Q: The target is a cytoplasmic protein with this sequence: MQTFLPHASFAASAAVLDPRRLGKQRVEALQVLRAITVPDYGWRHHPAAKMWRGYVPALTAYSLAVTDAWIEAGYADTVRPQLLAFAPEVDGVAQADLELPPWIGDEAVHRSHRSNLVRKDPEFYGPLFPEVPPDLPYVWPPATR

The starting antibody Fv, numbered sequentially along each chain, is: VH: QVQLQESGPGLVKPSETLSLTCTVSGFSVSFALLHWVRQAPGKGLEWLGVIYPDGNTNYNTPFTSRLTISVDTSKNQFSLKLSSVTAADTAVYYCARTVGSTILHWGQGTLVTVSS VL: EIVLTQSPDFQSVTPKEKVTITCRASQSVSDRLHWYQQKPDQSPKLLIKHANELASGIPSRFSGSGSGTDFTLTINSLEAEDAATYYCQQNVSSPLTFGQGTKLEIK

Predicted starting complex, target first:
Amino acid sequence: MQTFLPHASFAASAAVLDPRRLGKQRVEALQVLRAITVPDYGWRHHPAAKMWRGYVPALTAYSLAVTDAWIEAGYADTVRPQLLAFAPEVDGVAQADLELPPWIGDEAVHRSHRSNLVRKDPEFYGPLFPEVPPDLPYVWPPATR
Amino acid sequence: QVQLQESGPGLVKPSETLSLTCTVSGFSVSFALLHWVRQAPGKGLEWLGVIYPDGNTNYNTPFTSRLTISVDTSKNQFSLKLSSVTAADTAVYYCARTVGSTILHWGQGTLVTVSS
Amino acid sequence: EIVLTQSPDFQSVTPKEKVTITCRASQSVSDRLHWYQQKPDQSPKLLIKHANELASGIPSRFSGSGSGTDFTLTINSLEAEDAATYYCQQNVSSPLTFGQGTKLEIK
Repeated sequence: MQTFLPHASFAASAAVLDPRRLGKQRVEALQVLRAITVPDYGWRHHPAAKMWRGYVPALTAYSLAVTDAWIEAGYADTVRPQLLAFAPEVDGVAQADLELPPWIGDEAVHRSHRSNLVRKDPEFYGPLFPEVPPDLPYVWPPATR
Repeated sequence: QVQLQESGPGLVKPSETLSLTCTVSGFSVSFALLHWVRQAPGKGLEWLGVIYPDGNTNYNTPFTSRLTISVDTSKNQFSLKLSSVTAADTAVYYCARTVGSTILHWGQGTLVTVSS
Repeated sequence: EIVLTQSPDFQSVTPKEKVTITCRASQSVSDRLHWYQQKPDQSPKLLIKHANELASGIPSRFSGSGSGTDFTLTINSLEAEDAATYYCQQNVSSPLTFGQGTKLEIK
């Protein structure tokens, strides 16, 4: 379970993801949103939940970016209303105006996500990230909240 | 509504630099995968290159020494420069955008003729 | 570089007939094979993505099949507006490449 951010920009990250990742990221982002907001949720200790804890508006905005890219690609969606319900105020808000986790923009984090994408589908992501090795470990910084 | 539109000189002299601009609306060039594709008269489609959201570029092998793709975020435009042109570079040039891993949006194309 | 070879290069076709166009890749492209339609004096238009997924707004008479190296575009019950040049395109490996095109004309 991961929120793929090959770039610091949510829109740029969504733009480079393949359809399988876009579709799955909508559902996984919903699970992370539940993990940081619902008491006793089974994934509450997952590293992905720790990265976003205290940043519901930012994670909601990320989830909308991947969902909107999925819809623009011509796929049906029923998840967007559930995602938006976590932070309705972020719809249409620029990422620069949001409070972001401190690890957003840390090249070590984003490069580890690019590496994982190359490992998952080297034929698709290799040309997108041509100098990124496929074997870097994930970097999982907590949000420190 | 997403729209891409090529602009630039329709005639370029041999040995000079072909320079085209793609003006876009409905999305930001800062967050997109953007391509140039050309088509010589009566011929097939030839991919020239792509620029990624991080500014990284990937060019088709014959063009690596002559081609520059760049972005102007203040104008929401991206551009093509092809140096040292010959008659073989006469073509319709398209700008294009990838959505969900496939090239979906295309400009209308602009013909560039290389002639003295 | 992955070479895509289409067959036939040209076909004169009768309305309402079934048309089959093939694309062969020089190495596996898995399902990363896409089909474009280009009418005279127009830009290309996406028809089929990922070998068999119909693009938004494309009529159901178009379909795609194949995986790996051998792919087929099928037009069931050809219509006059389908007269165009058809290209396959792969995006599994840089450089991105197109097939040489298949021109369909109406008899």

A: Every structure and outcome here is a computed prediction, with no lab measurement behind it.

Q: Say we put heavy Tyr52Phe into the binder. Gain, loss, or no real change in binding?

A: A predicted loss, so the start remains the running best. Heavy Tyr52 rests against target Leu128. Phenylalanine lacks only the hydroxyl, which suggests that group matters, but the variant cannot be placed reliably enough to show why.

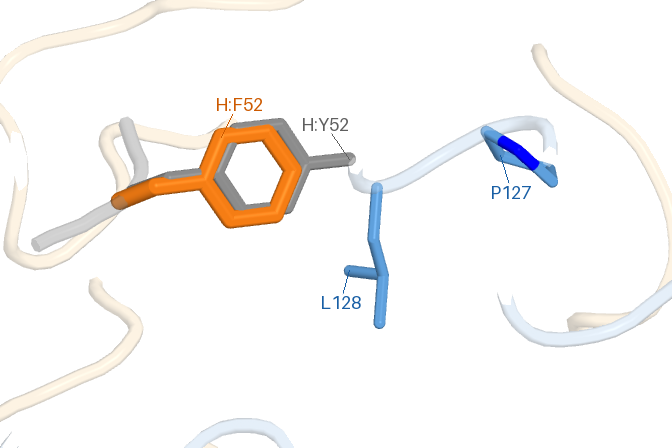
Heavy Tyr52Phe near target Pro127 and Leu128, with the old side chain gray, the new one orange and target residues blue. These views use one predicted model apiece and draw its polar contacts as dashes; the description keeps to bonds found in a majority of the models.

Q: Does the light Arg32Trp variant outperform the running best at binding?

A: No, it is predicted to underperform and is dropped. Light Arg32 forms a salt bridge with target Asp121 and lies against Phe124. Losing that positive charge is a plausible cause, though the variant's pose is too uncertain to confirm it.

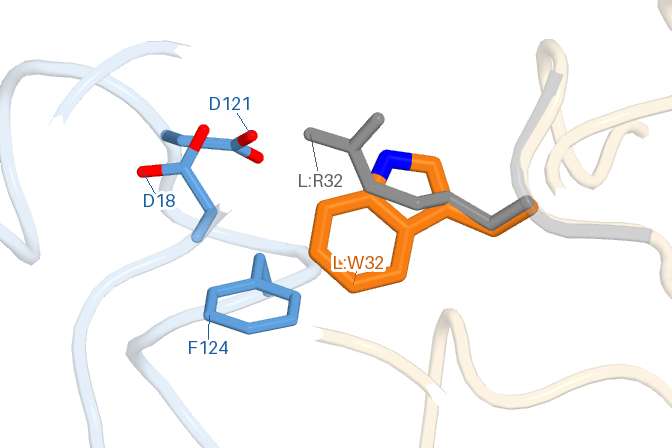
Light Arg32Trp overlaid on the earlier design's pose, with target Asp18, Asp121 and Phe124.

Q: How would heavy Gly100Ala change the binder's engagement with the target?

A: It greatly strengthens predicted engagement and becomes the running best. This CDR-H3 glycine only grazes target Pro19, Leu22 and Ala73, whereas alanine settles against Pro19. The added methyl probably fills a small nonpolar gap and may also stiffen the loop.

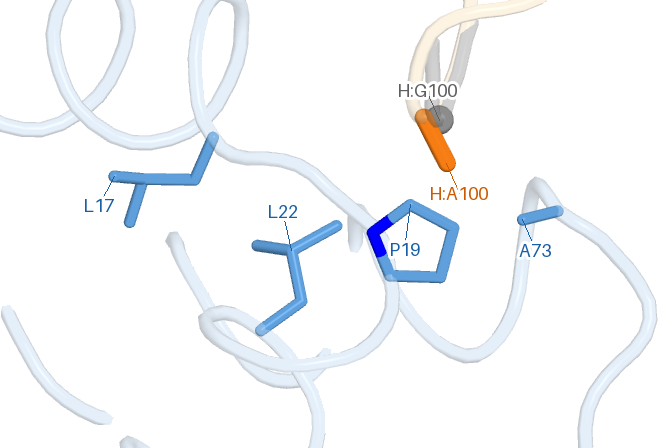
Heavy Gly100Ala with target Leu17, Pro19, Leu22 and Ala73.

Q: Which direction does binding move with heavy Leu33Val/light Leu96Tyr?

A: Sharply upward in the prediction, and both are kept. In CDR-H1, heavy Leu33 touches target Ala15 and Val16, while valine touches only Val16. Neither residue at light 96 makes a stable target contact. Elsewhere, heavy Asn56 gains hydrogen bonds to the backbone of target Pro127 and Leu128, plus contact with Pro130. The pair may let CDR-H2 seat more closely, but neither substitution can take the credit alone.

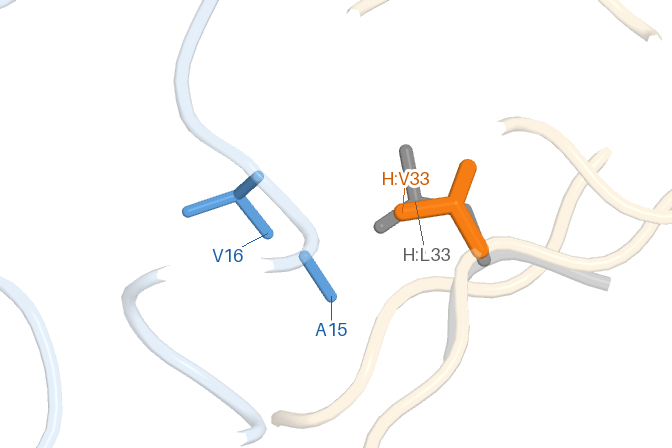
Heavy Leu33Val with target Ala15 and Val16.

Q: Suppose we introduce heavy Asn56Trp. Gain, loss, or no real change?

A: A large predicted loss, so asparagine stays. Tryptophan lies against target Pro127 and Pro130 but gives up both backbone hydrogen bonds. Heavy Asn58 also loses its bond to target Pro127, and heavy Val33 parts from target Val16. This stretch of target backbone seems to suit a compact amide better than a bulky ring.

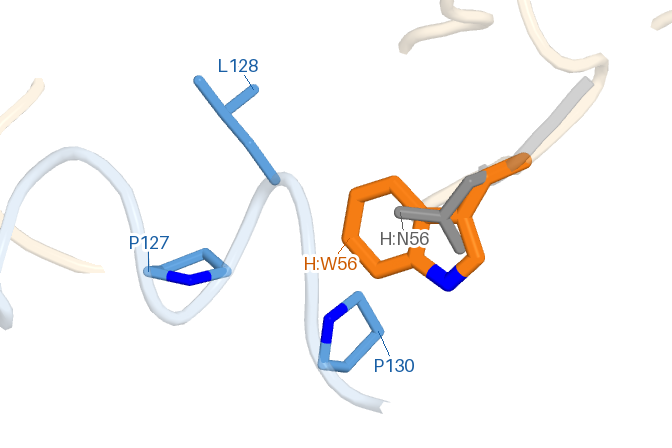
Heavy Asn56Trp with target Pro127, Leu128 and Pro130.

Q: Does heavy Leu104Ile outperform the running best?

A: No, they are predicted to perform alike, and leucine stays. In CDR-H3, leucine skims target Glu72, while isoleucine leans on Ala73. Moving the side chain's branch apparently trades one minor contact for another.

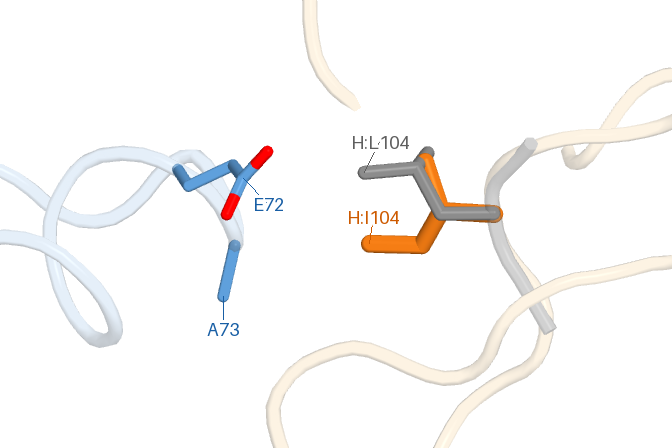
Heavy Leu104Ile with target Glu72 and Ala73.

Q: How would heavy Phe31Ser change engagement?

A: It strengthens modelled engagement and is carried forward. This CDR-H1 phenylalanine covers target Ser9, Ala11 and Ala12, and serine keeps only the two alanines. The contacts alone do not explain the gain, though the ring may be too bulky for this spot.

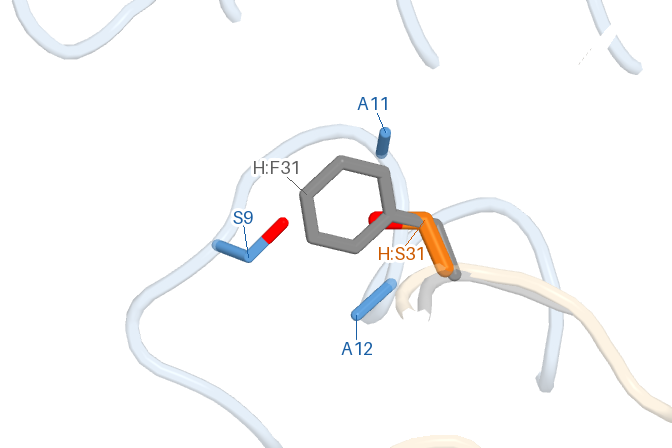
Heavy Phe31Ser with target Ser9, Ala11 and Ala12.

Q: Which way does binding move with heavy Val99Ile/light Arg32Trp?

A: Steeply downward, by prediction, so neither is kept. At heavy 99, isoleucine meets target Glu72 and Ala73 just as valine does. Light Trp32 retains target Phe124 but loses the bridge to Asp121. That echoes the earlier Arg32Trp trial, although crowding by isoleucine could contribute.

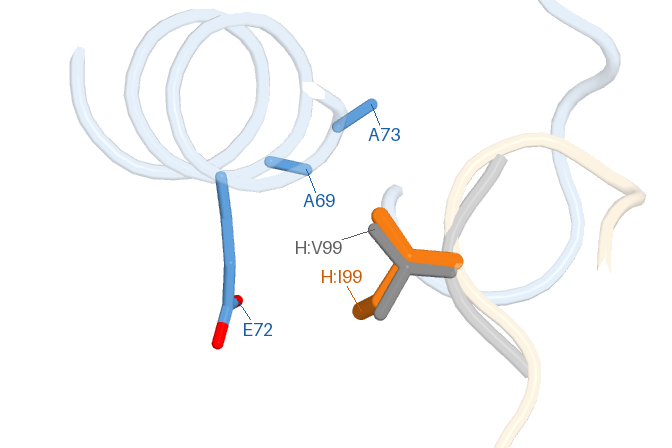
Heavy Val99Ile with target Ala69, Glu72 and Ala73.

Q: Say we engineer in heavy Ser31Asp/light Val92Lys. Gain, loss, or no real change?

A: A predicted gain, giving a new running best. Heavy Asp31 stays against target Ala11 and Ala12 and adds a hydrogen bond to Ser9. In CDR-L3, light Val92 hardly reaches target Glu123, while the longer, positive lysine lies along it and forms a salt bridge. Both look helpful, but this trial cannot separate them.

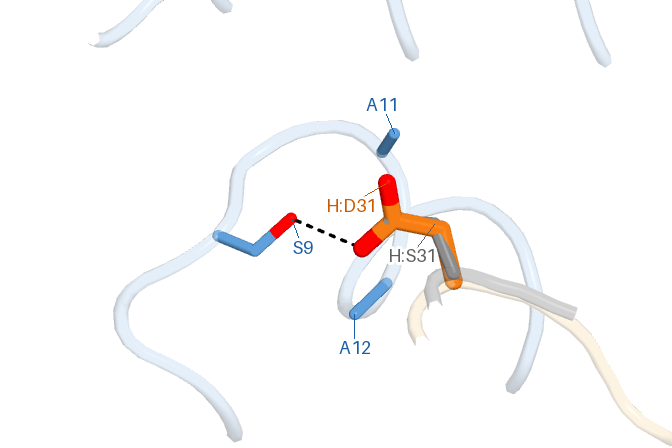
Heavy Ser31Asp with target Ser9, Ala11 and Ala12.

Q: Does light Lys92Arg outperform the running best?

A: No, their computed binding is similar, so lysine stays. Arginine still touches target Glu123 but moves its salt bridge to Asp121. Light Arg32 adds a bridge to target Asp18, and light Ser93 meets target Glu123, with no clear benefit. Either positive side chain seems to suit this acidic patch.

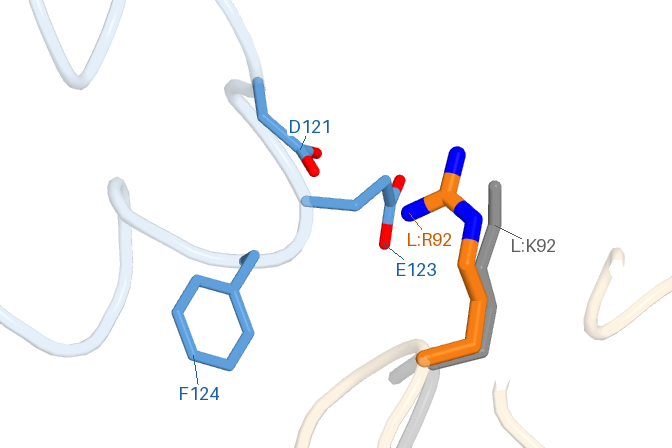
Light Lys92Arg with target Asp121, Glu123 and Phe124.

Q: How would light Arg32Met change engagement?

A: It leaves predicted engagement about the same and is not adopted. Methionine keeps target Phe124 but loses the bridge to Asp121. Light Lys92 switches its bridge from target Glu123 to Asp121, which may compensate. Meanwhile, heavy Ser101 picks up target Asp18, and heavy Asp31 loses target Ala12.

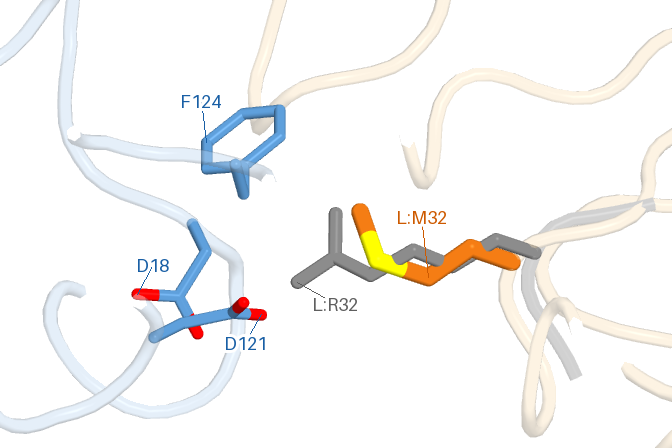
Light Arg32Met with target Asp18, Asp121 and Phe124.

Q: Which direction does binding move with light Arg32Ser/Ser93Ile?

A: It is expected to stay roughly flat, so the running best stands. Light Ser32 holds neither target Asp121 nor Phe124, and light Ile93, like serine before it, only brushes target Glu123. Light Lys92 loses its packing against that glutamate but keeps the salt bridge. Light Arg32 appears dispensable here, perhaps because the lysine supplies a nearby charge.

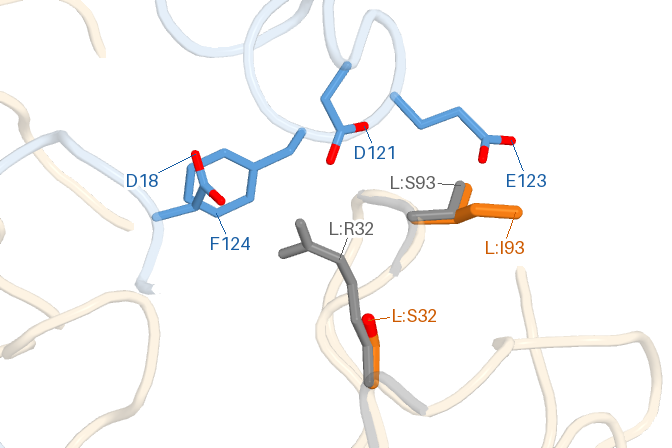
Light Arg32Ser/Ser93Ile with target Asp18, Asp121, Glu123 and Phe124.

Q: Suppose the binder carries light Ser93Tyr. Gain, loss, or no real change?

A: No real change is predicted, and serine stays. The larger tyrosine makes fuller contact with target Glu123, and heavy Ser101 reaches target Asp18, but light Lys92 loses its salt bridge. These effects may cancel.

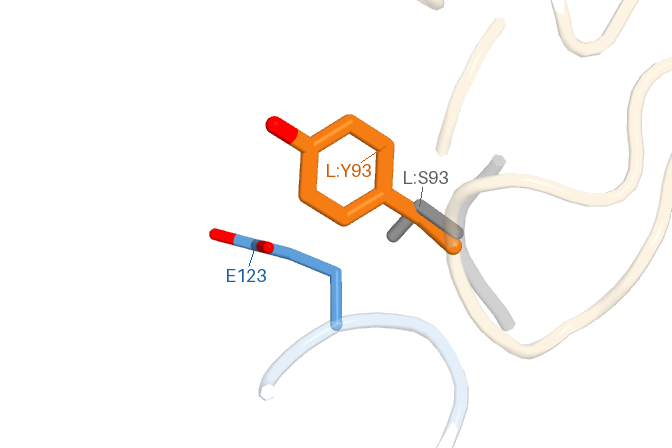
Light Ser93Tyr with target Glu123.

Q: Does light Arg32Trp/Tyr96Leu outperform the running best?

A: No, they perform alike in the prediction, and neither substitution is kept. Tryptophan again keeps target Phe124 without bridging to Asp121. Light Tyr96 only grazes target Phe124, and leucine makes no lasting contact. Light Lys92 may now make the tryptophan tolerable, or the smaller residue at light 96 may give it room.

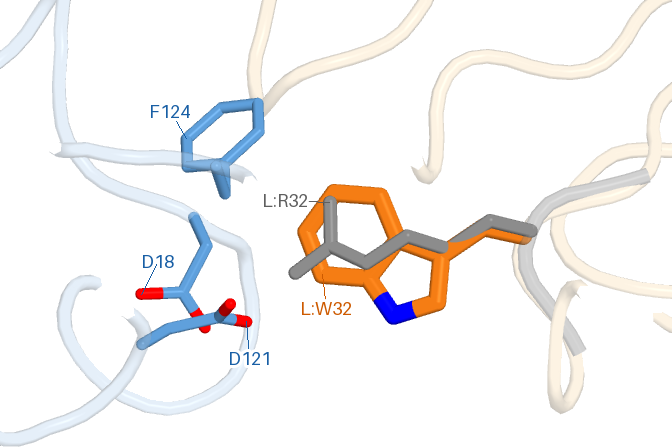
Light Arg32Trp with target Asp18, Asp121 and Phe124.

Q: How would heavy His105Asn/light Lys92Arg change engagement?

A: Modelled engagement is essentially unchanged, so the running best holds. In CDR-H3, heavy His105 rests on target Glu72, a contact asparagine loses. Light Arg92 keeps the lysine's contacts with target Glu123 and adds a bridge to Asp121, while heavy Ser101 gains target Asp18. Since Lys92Arg alone is also neutral, the histidine's contact probably matters little.

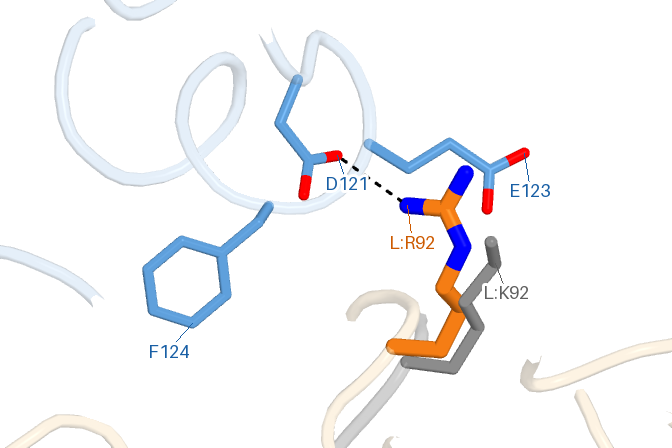
Light Lys92Arg with target Asp121, Glu123 and Phe124.

Q: Which design ranks best overall?

A: The one with heavy Phe31Asp/Leu33Val/Gly100Ala and light Val92Lys/Leu96Tyr. It is predicted to bind far better than the start, and its interface is modelled with confidence. Its sequence is: VH: QVQLQESGPGLVKPSETLSLTCTVSGFSVSDAVLHWVRQAPGKGLEWLGVIYPDGNTNYNTPFTSRLTISVDTSKNQFSLKLSSVTAADTAVYYCARTVASTILHWGQGTLVTVSS VL: EIVLTQSPDFQSVTPKEKVTITCRASQSVSDRLHWYQQKPDQSPKLLIKHANELASGIPSRFSGSGSGTDFTLTINSLEAEDAATYYCQQNKSSPYTFGQGTKLEIK

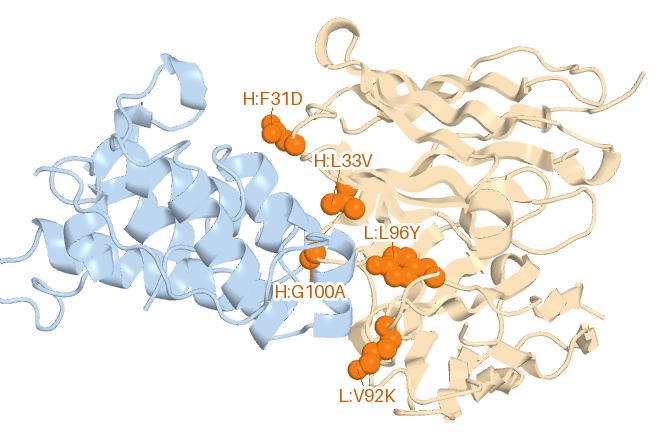
The whole final complex, with the target pale blue, the binder pale orange and side chains that differ from the start as orange spheres.

Q: What does this target want from a binder?

A: The predictions favor compact side chains against its helices: alanine at heavy 100 on target Pro19, and serine or aspartate over phenylalanine at heavy 31. Heavy Val33, on target Val16, is favored as a pair with light Tyr96. In CDR-H2, they favor heavy Tyr52 on target Leu128, with heavy Asn56 and Asn58 bonding to the nearby target backbone.

At target Asp121 and Glu123, they favor a positive partner, with lysine or arginine serving alike at light 92. With the lysine present, light 32 tolerates several side chains.

The modelled interface also rests on heavy Arg97 and Val99 around target Glu72, and on light Lys49 and Glu53 at target Tyr75, though no trial isolates them. The predictions argue against phenylalanine at heavy 52, tryptophan at heavy 56, and tryptophan at light 32 when light 92 is uncharged.